The target is an excisionase from Bacillota, possibly a single domain of it: MAKSIEDLSTKFLLTFEESSIYFGIGKNKLRNMANYSNTPPDWVVHNGNKTLIKRVLLEKYLLNAETI

The starting design is an antibody Fv with heavy and light variable domains: VH: EVQLVQSGAEVKKPGSSVKVSCKASGYTFSAYDISWVRQAPGQGLEWMGEILPMVDTPYYAQKFQGRVTITADESTSTAYMELSSLRSEDTAVYYCARRPLFFGQDPTYWGQGTLVTVSS VL: NFMLTQPHSVSESPGKTVTISCTRSSGSILTSYIQWYQQRPGSAPTTVIYRSSIRPSGVPDRFSGSIDSSSNSASLTISGLKTEDEADYYCQSDDLDTDAVVFGGGTKLTVL

The two are predicted to dock like this:
């Protein structure tokens, strides 16, 4: 089970739990960010019944939010 | 430079409410968490809750659920913490703190603190 | 869901090295970053370590942070102790399951 922040830095797709650990964002806050808009963010992807996070795209999104 | 300037000290009676303000400057207000942390005399730091202004949804410590309300006003870059049904054990210094949203390179920045004294 | 346990107090002489521990009660300490705050009497806390081991600008390099996964603990190490280091020190982490912020109980450092 890849549960350390360092282990997650090499994965392209993360679950909500993994993204929560990697980014240090609480699970409920992260779900709210993913669902805040009616249009799914670019950093969210579906794989069958799972919702996954594109790690690099979420990182870019968060960096851009800090510059506004 | 990041600055968090809090409202002045207050003396309150049991059963009343207090609302402490935290005016932020020197950074993008909507993009960082504002946490509220209190410290009773001679005691440690106790987290009360936080808000991320851009999502406009606060998160509360279970102990304070139902008594605390945390809000943010983006137009004035000011966060607020309101604690209701005050008791003498609520006497404490109340801090706001800007926390990074994620593991970026920013440390936590603290406001100067607001002493709230609850006495009969 | 977890607690951070610190010693109540530690003391050491000027010029020496002290280590303050911060032990996580459940779940791995590797799953979230540890911050360390210094609080001098009558003052607001200030950050001396964030992301478990990074010093903010202006914090002397004699302050360092580390993680020991085998004991499930973080440590703040202060070398070359000075009298101005006399303060309360708190560790802090995040409970990512509940979105809660968790503080340790605090450690009073006395420099003799």
């Amino acid at each position: 089970m890849a549960k350390s922040i360092e282990d997650l830095s090499t994965k392209f797709l993360l679950t909500f739990e993994e993204s929560s650990i990697y980014f240090g964002i609480g699970k409920n806050k992260l779900r709210n960010m993913a669902n805040y808009s009616n249009t799914p963010p670019d950093w969210v992807v579906h794989n069958g019944n799972k919702t996954l996070i594109k790690r690099v795209l979420l990182e870019k999104y968060l960096l851009n939010a800090e510059t506004i | 430079e990041v600055q968090l300037v809090q409202s002045g000290a207050e003396v309150k009676k049991p059963g009343s409410s207090v609302k402490v303000s935290c005016k932020a400057s020197g950074y993008t207000f909507s993009a960082y968490d504002i946490s509220w942390v209190r410290q009773a005399p001679g005691q440690g730091l106790e987290w009360m809750g936080e808000i991320l202004p851009m999502v406009d949804t606060p998160y509360y410590a279970q102990k304070f659920q139902g008594r605390v309300t945390i809000t943010a006003d983006e137009s004035t870059s000011t966060a607020y913490m309101e604690l209701s049904s005050l008791r003498s054990e609520d006497t404490a210094v109340y801090y706001c703190a800007r926390r990074p949203l994620f593991f970026g390179q920013d440390p936590t920045y603290w406001g100067q603190g607001t002493l709230v004294t609850v006495s009969s | 869901n977890f607690m951070l346990t610190q010693p109540h107090s530690v003391s050491e002489s000027p010029g020496k090295t002290v280590t303050i521990s911060c032990t996580r009660s459940s779940g791995s300490i590797l799953t979230s970053y540890i911050q360390w705050y210094q609080q001098r009497p009558g003052s607001a806390p200030t950050t001396v370590i964030y992301r478990s081991s990074i010093r903010p600008s202006g914090v002397p390099d004699r302050f360092s942070g580390s993680i020991d996964s085998s004991s499930n603990s973080a440590s703040l190490t202060i070398s070359g102790l000075k009298t101005e280091d006399e303060a309360d020190y708190y560790c802090q982490s995040d409970d990512l399951d509940t979105d809660a912020v968790v503080f340790g109980g605090g450690t009073k450092l006395t420099v003799l």

The site centres on target residues Ser20 to Tyr36, where a short Gly24-Ile25-Gly26 loop joins two helices, and extends to Ile5 and the stretch from Glu59 to Ile68. The heavy CDR3 lies against the hydrophobic target residues Phe23, Ile25, Met33 and Leu62. The light CDR3 follows the loop into target Lys27, Asn28 and Lys29, while heavy Asp33 and Glu50 form salt bridges with Lys29.

Binder residues are marked heavy or light, and numbering is sequential along each chain. All structures and outcomes are computed rather than measured, with each effect inferred from how a model rates the predicted interface. Each trial edits the baseline, the best design so far.

Trial 1 changes heavy glutamate 50 to leucine, heavy valine 55 to asparagine and light aspartate 99 to glutamate, and is predicted to be severely damaging. In the baseline, heavy Glu50 pairs with target Lys29, heavy Val55 rests on target Met33 and Tyr36, and light Asp99 hydrogen-bonds to target Asn28 and Lys29. The variant cannot be placed reliably, and disturbing any of these could be responsible.

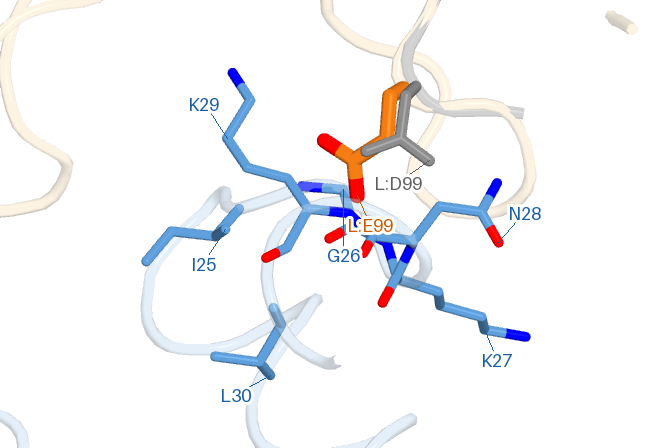
Light aspartate 99 (gray) to glutamate (orange) is overlaid on the baseline pose, with target Ile25 through Leu30 in blue. The close-ups each come from a single predicted structure, whose polar contacts are dashed; some don't hold up in repeat predictions, and the text doesn't count them.

Trial 2 takes heavy methionine 54 to valine, heavy leucine 101 to tryptophan and light tyrosine 33 to phenylalanine. The set is predicted to be damaging. Heavy Met54 only grazes target Tyr36 and light Tyr33 touches target Ile5, whereas heavy Leu101 nests among target Ile25, Met33 and Leu62. Tryptophan may fit poorly there, but no dependable pose supports this, and the edits are not separated.

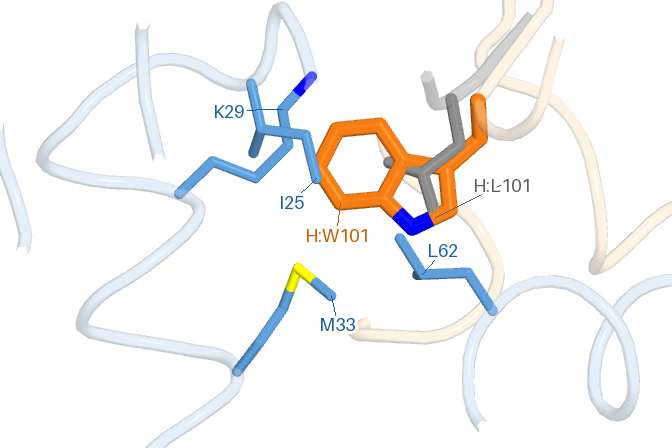
Heavy leucine 101 to tryptophan is overlaid on the baseline pose near target Ile25, Lys29, Met33 and Leu62.

Trial 3, heavy leucine 101 to tyrosine alone, is predicted to be damaging. The new contacts are uncertain, but the patch formed by target Ile25, Met33 and Leu62 appears to prefer a compact aliphatic side chain to a ring with a polar tip.

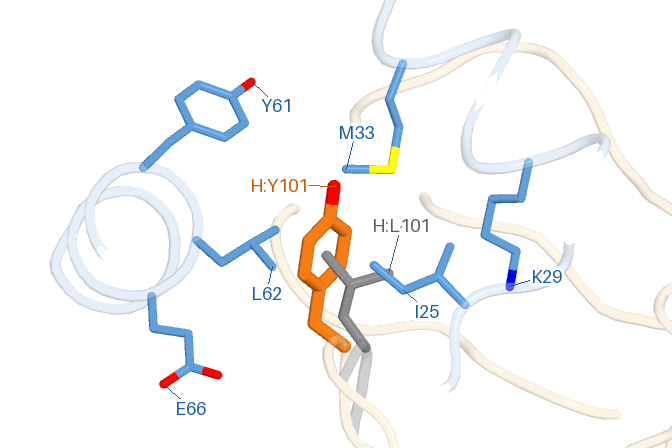
Heavy leucine 101 to tyrosine is overlaid on the baseline pose near target Ile25, Met33, Tyr61 and Leu62.

Trial 4 combines heavy leucine 52 to aspartate, heavy leucine 101 to tryptophan and light threonine 31 to valine, with a strongly damaging predicted effect. Besides repeating the tryptophan, it puts a charge where heavy Leu52 leans on target Lys29 and removes a hydroxyl beside target Ile21. Without a credible model of the complex, the cost cannot be apportioned.

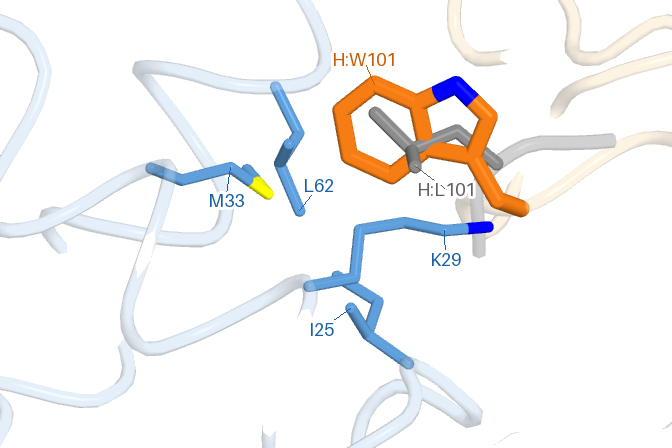
Target Ile25, Lys29, Met33 and Leu62 surround heavy leucine 101 to tryptophan, drawn on the baseline pose.

In trial 5, heavy threonine 28 to alanine, light serine 32 to glutamate and light aspartate 99 to arginine are together predicted to be severely damaging. Alanine cannot keep the hydrogen bond from heavy Thr28 to the target Ile68 backbone, and light Ser32 has no steady contact to lose. The arginine brings positive charge toward target Lys27 and Lys29, a plausible liability, though the variant's placement is unresolved.

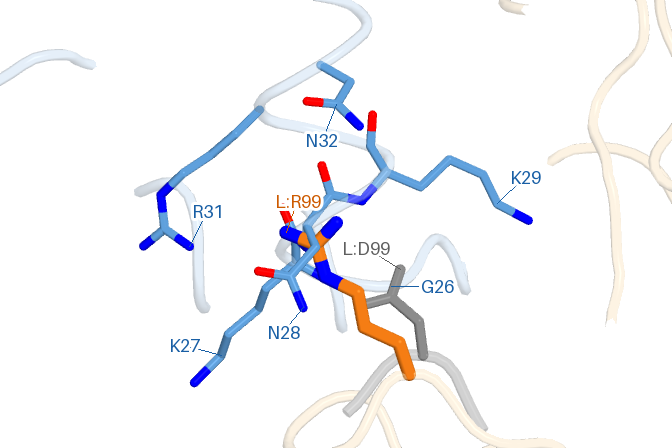
Light aspartate 99 to arginine is overlaid on the baseline pose beside target Lys27, Asn28, Lys29 and Arg31.

Trial 6 changes only light aspartate 99 to glutamate and is predicted to be severely damaging. The aspartate fits against target Gly26 and bonds to the Asn28 side chain and the backbone of Asn28 and Lys29. Backbone amides at the start of a helix suit a precisely placed carboxylate. Glutamate keeps the charge yet yields no reliable pose, suggesting that reach matters too. This edit alone could account for trial 1.

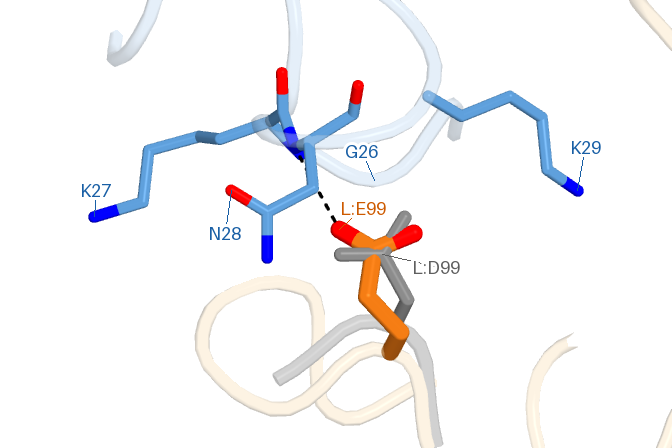
Light aspartate 99 to glutamate is shown with target Gly26, Lys27, Asn28 and Lys29.

Trial 7 takes heavy threonine 28 to lysine, heavy tyrosine 59 to phenylalanine and heavy phenylalanine 102 to methionine. These are predicted to be tolerated, with essentially no change, and are not carried forward. Heavy Lys28 merely brushes target Ala65 and Ile68. Heavy Phe59 loses the tyrosine's hydrogen bonds but still covers target Asn28 and Lys29, and heavy Met102 keeps target Leu62 and Leu63 while leaving Phe23. The lost hydrogen bonds seem dispensable in this combination.

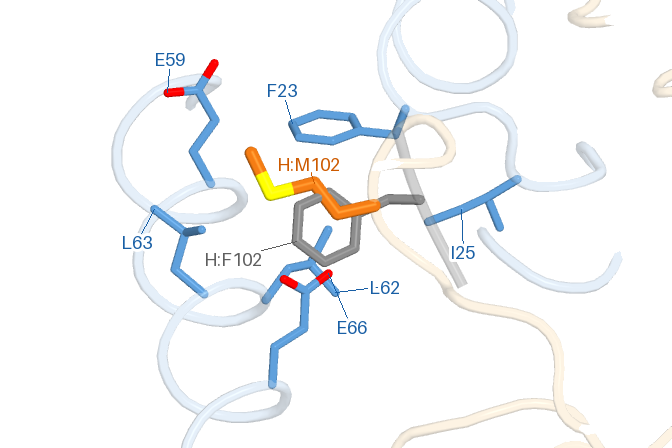
Heavy phenylalanine 102 to methionine is shown with target Phe23, Ile25, Leu62 and Leu63.

Trial 8 changes heavy methionine 54 to threonine, heavy leucine 101 to glutamine and heavy phenylalanine 102 to asparagine, and is predicted to be strongly damaging. Polar amides replace the side chains covering target Phe23, Ile25, Met33, Leu62 and Leu63. Lost hydrophobic burial is the likely cause, although the new contacts cannot be trusted.

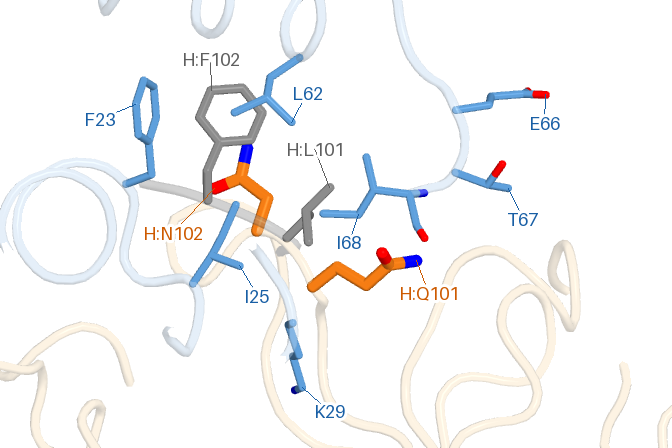
Heavy leucine 101 to glutamine and phenylalanine 102 to asparagine appear with target Phe23, Ile25, Leu62 and Glu66.

In trial 9, light leucine 96 to glutamate is predicted to be severely damaging. The leucine lies over target Ile21, Gly24 and Gly26, and its backbone bonds to that of Lys27. No settled pose emerges, but this surface presumably offers a carboxylate little in return for shedding its water.

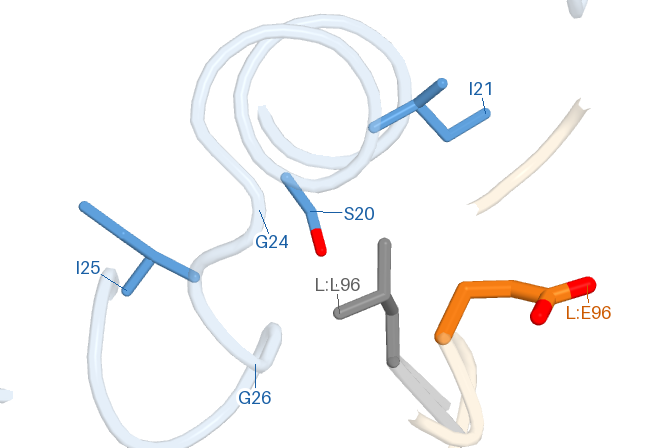
Light leucine 96 to glutamate is overlaid on the baseline pose near target Ser20, Ile21, Gly24 and Gly26.

Trial 10 takes heavy phenylalanine 102 to tyrosine, heavy phenylalanine 103 to tyrosine and light leucine 96 to histidine. The combination is predicted to be strongly advantageous and becomes the baseline. Heavy Tyr102 keeps target Phe23 and Leu62 and trades Leu63 for Ile25. Heavy Tyr103 adds packing against target Phe23, and light His96 leaves target Ile21 to hydrogen-bond with the Ser20 backbone. Elsewhere, heavy Gln105 gains a hydrogen bond to target Glu66, while heavy Leu101 loses target Leu62. The gain may reflect this broader resettling, and no single edit can be credited.

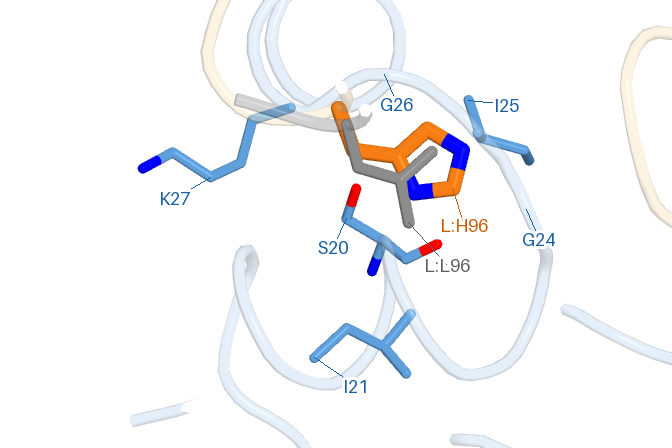
Light leucine 96 to histidine is shown with target Ser20, Ile21, Gly24, Gly26 and Lys27.

Trial 11, heavy valine 55 to isoleucine, is predicted to be advantageous and is carried forward. Both side chains touch target Asn32, Met33 and Tyr36, so the contacts do not explain the gain, though the extra carbon may fill the space better. Light His96 loses its bond to target Ser20, which therefore seems inessential.

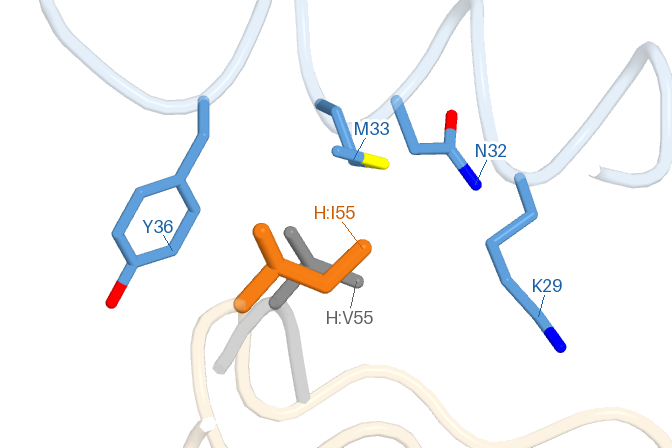
Heavy valine 55 to isoleucine is shown with target Lys29, Asn32, Met33 and Tyr36.

Trial 12 changes heavy serine 30 to arginine, heavy tyrosine 103 to phenylalanine and light histidine 96 to leucine, and is predicted to be strongly damaging. Heavy Arg30, like the serine, finds no steady partner. Heavy Phe103 contacts target Tyr22 and Phe23 but lacks the backbone hydrogen bond to Phe23, while light Leu96 regains target Ile21. Heavy Ile55 also slips off target Asn32. The missing backbone bond may matter, but the cause is not isolated.

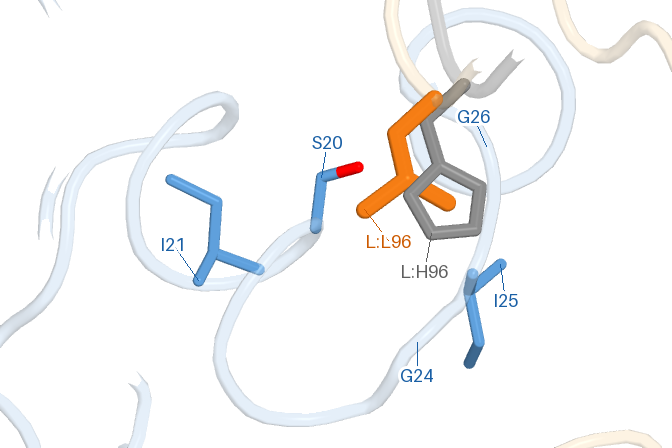
Light histidine 96 to leucine is shown with target Ser20, Ile21, Gly24, Ile25 and Gly26.

Trial 13 combines heavy alanine 31 to serine, heavy glutamate 50 to aspartate, heavy tyrosine 102 to methionine and light histidine 96 to tyrosine. The predicted effect is severely damaging. Heavy Ser31 bonds to the target Ala65 backbone, heavy Asp50 retains the bridge to target Lys29, and light Tyr96 spreads further over the loop. However, heavy Met102 gives up target Phe23 and Ile25, and heavy Thr28 and Gln105 no longer lie against target Glu66. These losses may outweigh the additions, though the contacts leave the size of the drop unexplained.

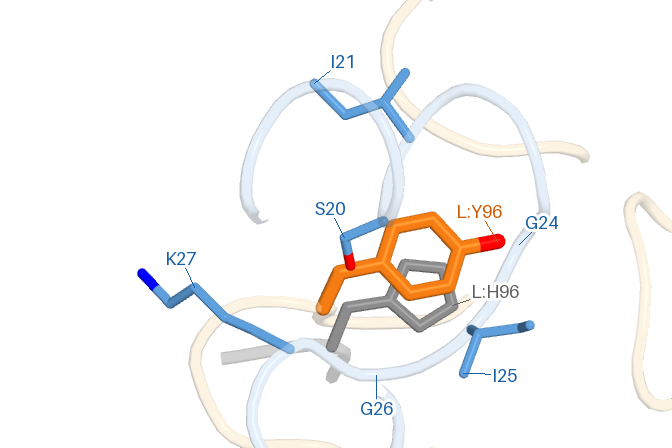
Light histidine 96 to tyrosine is shown with target Ser20, Ile21 and Gly24 through Lys27.

Trial 14 takes heavy serine 30 to arginine, heavy aspartate 33 to leucine, heavy tyrosine 103 to phenylalanine and light histidine 96 to leucine. It is predicted to be advantageous, and all four edits enter the baseline. Heavy Leu33 replaces a salt bridge to target Lys29 with packing against it. Heavy Arg30 reaches target Ile68, heavy Phe103 keeps the backbone bond to target Phe23, and light Leu96 rests on target Ile21 and Gly26.

Only heavy Leu33 distinguishes this variant from trial 12, so it makes the difference in this background. Target Lys29 still has heavy Glu50 and light Asp99 as charge partners, and covering its hydrocarbon stem may be worth more than another acid.

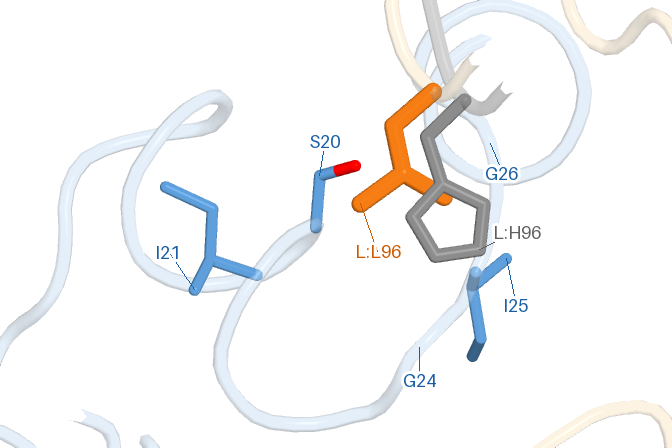
Target Ser20, Ile21 and Gly24 through Gly26 are drawn around light histidine 96 to leucine.

In trial 15, heavy leucine 52 to methionine, heavy tyrosine 102 to alanine and light tyrosine 33 to phenylalanine are predicted to be damaging. Heavy Met52 keeps target Met33 and adds Lys29, but heavy Ala102 reaches only target Ile25, giving up Phe23 and Leu62. Light Phe33 loses steady contact with target Ile5. Reduced hydrophobic coverage at either position is a reasonable explanation.

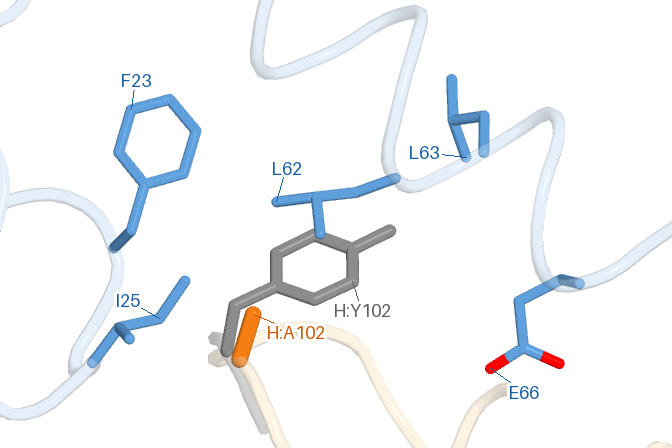
Heavy tyrosine 102 to alanine is shown with target Phe23, Ile25, Leu62 and Leu63.

Trial 16, heavy leucine 101 to glutamate, is predicted to be severely damaging. The leucine sits against target Ile25 and Met33, and the variant has no trustworthy placement. Burying a charge there is probably costly, consistent with the poor showing of every variant that replaces this leucine.

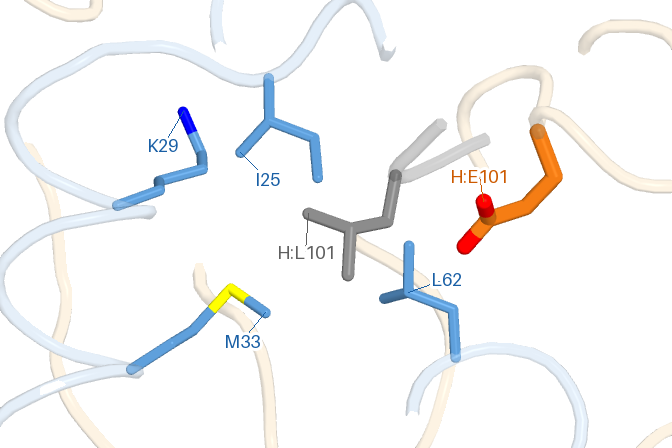
Heavy leucine 101 to glutamate is overlaid on the baseline pose near target Ile25, Lys29, Met33 and Leu62.

The best design overall comes from trial 14: VH: EVQLVQSGAEVKKPGSSVKVSCKASGYTFRAYLISWVRQAPGQGLEWMGEILPMIDTPYYAQKFQGRVTITADESTSTAYMELSSLRSEDTAVYYCARRPLYFGQDPTYWGQGTLVTVSS VL: NFMLTQPHSVSESPGKTVTISCTRSSGSILTSYIQWYQQRPGSAPTTVIYRSSIRPSGVPDRFSGSIDSSSNSASLTISGLKTEDEADYYCQSDDLDTDAVVFGGGTKLTVL

It differs from the start at heavy Arg30, Leu33, Ile55 and Tyr102, with the light chain back at its starting sequence. Its interface is modelled with confidence and is predicted to be far better than the starting one.

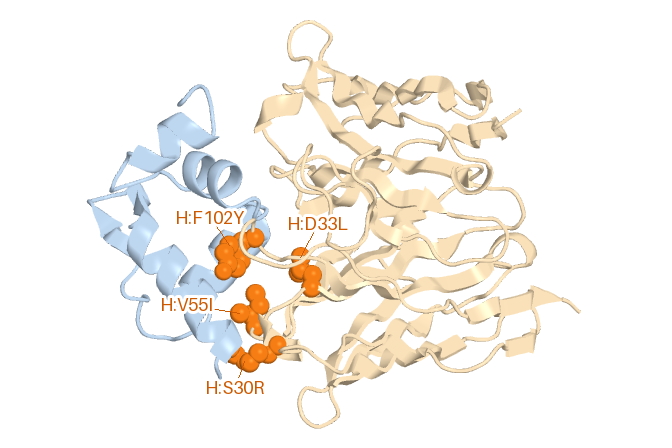
The whole final complex shows the target in pale blue, the binder in pale orange and the side chains that differ from the start as orange spheres.

The predictions favor a hydrophobic heavy CDR3 over target Phe23, Ile25, Met33 and Leu62. That means leucine at heavy 101, a large side chain such as tyrosine at heavy 102, and an aromatic at heavy 103 that preserves the backbone bond to target Phe23. Isoleucine is preferred to valine at heavy 55. Around target Lys29, the favored arrangement mixes packing from heavy Leu33 with charge from heavy Glu50 and light Asp99, whose short side chain also engages the target backbone. Light 96 can be leucine or histidine, depending on the other edits.

The clearest things to avoid are glutamate at light 96, light 99 or heavy 101, and tyrosine at heavy 101. Tryptophan or glutamine at heavy 101, small side chains at heavy 102 and arginine at light 99 also look unfavorable, though they appear only alongside other edits.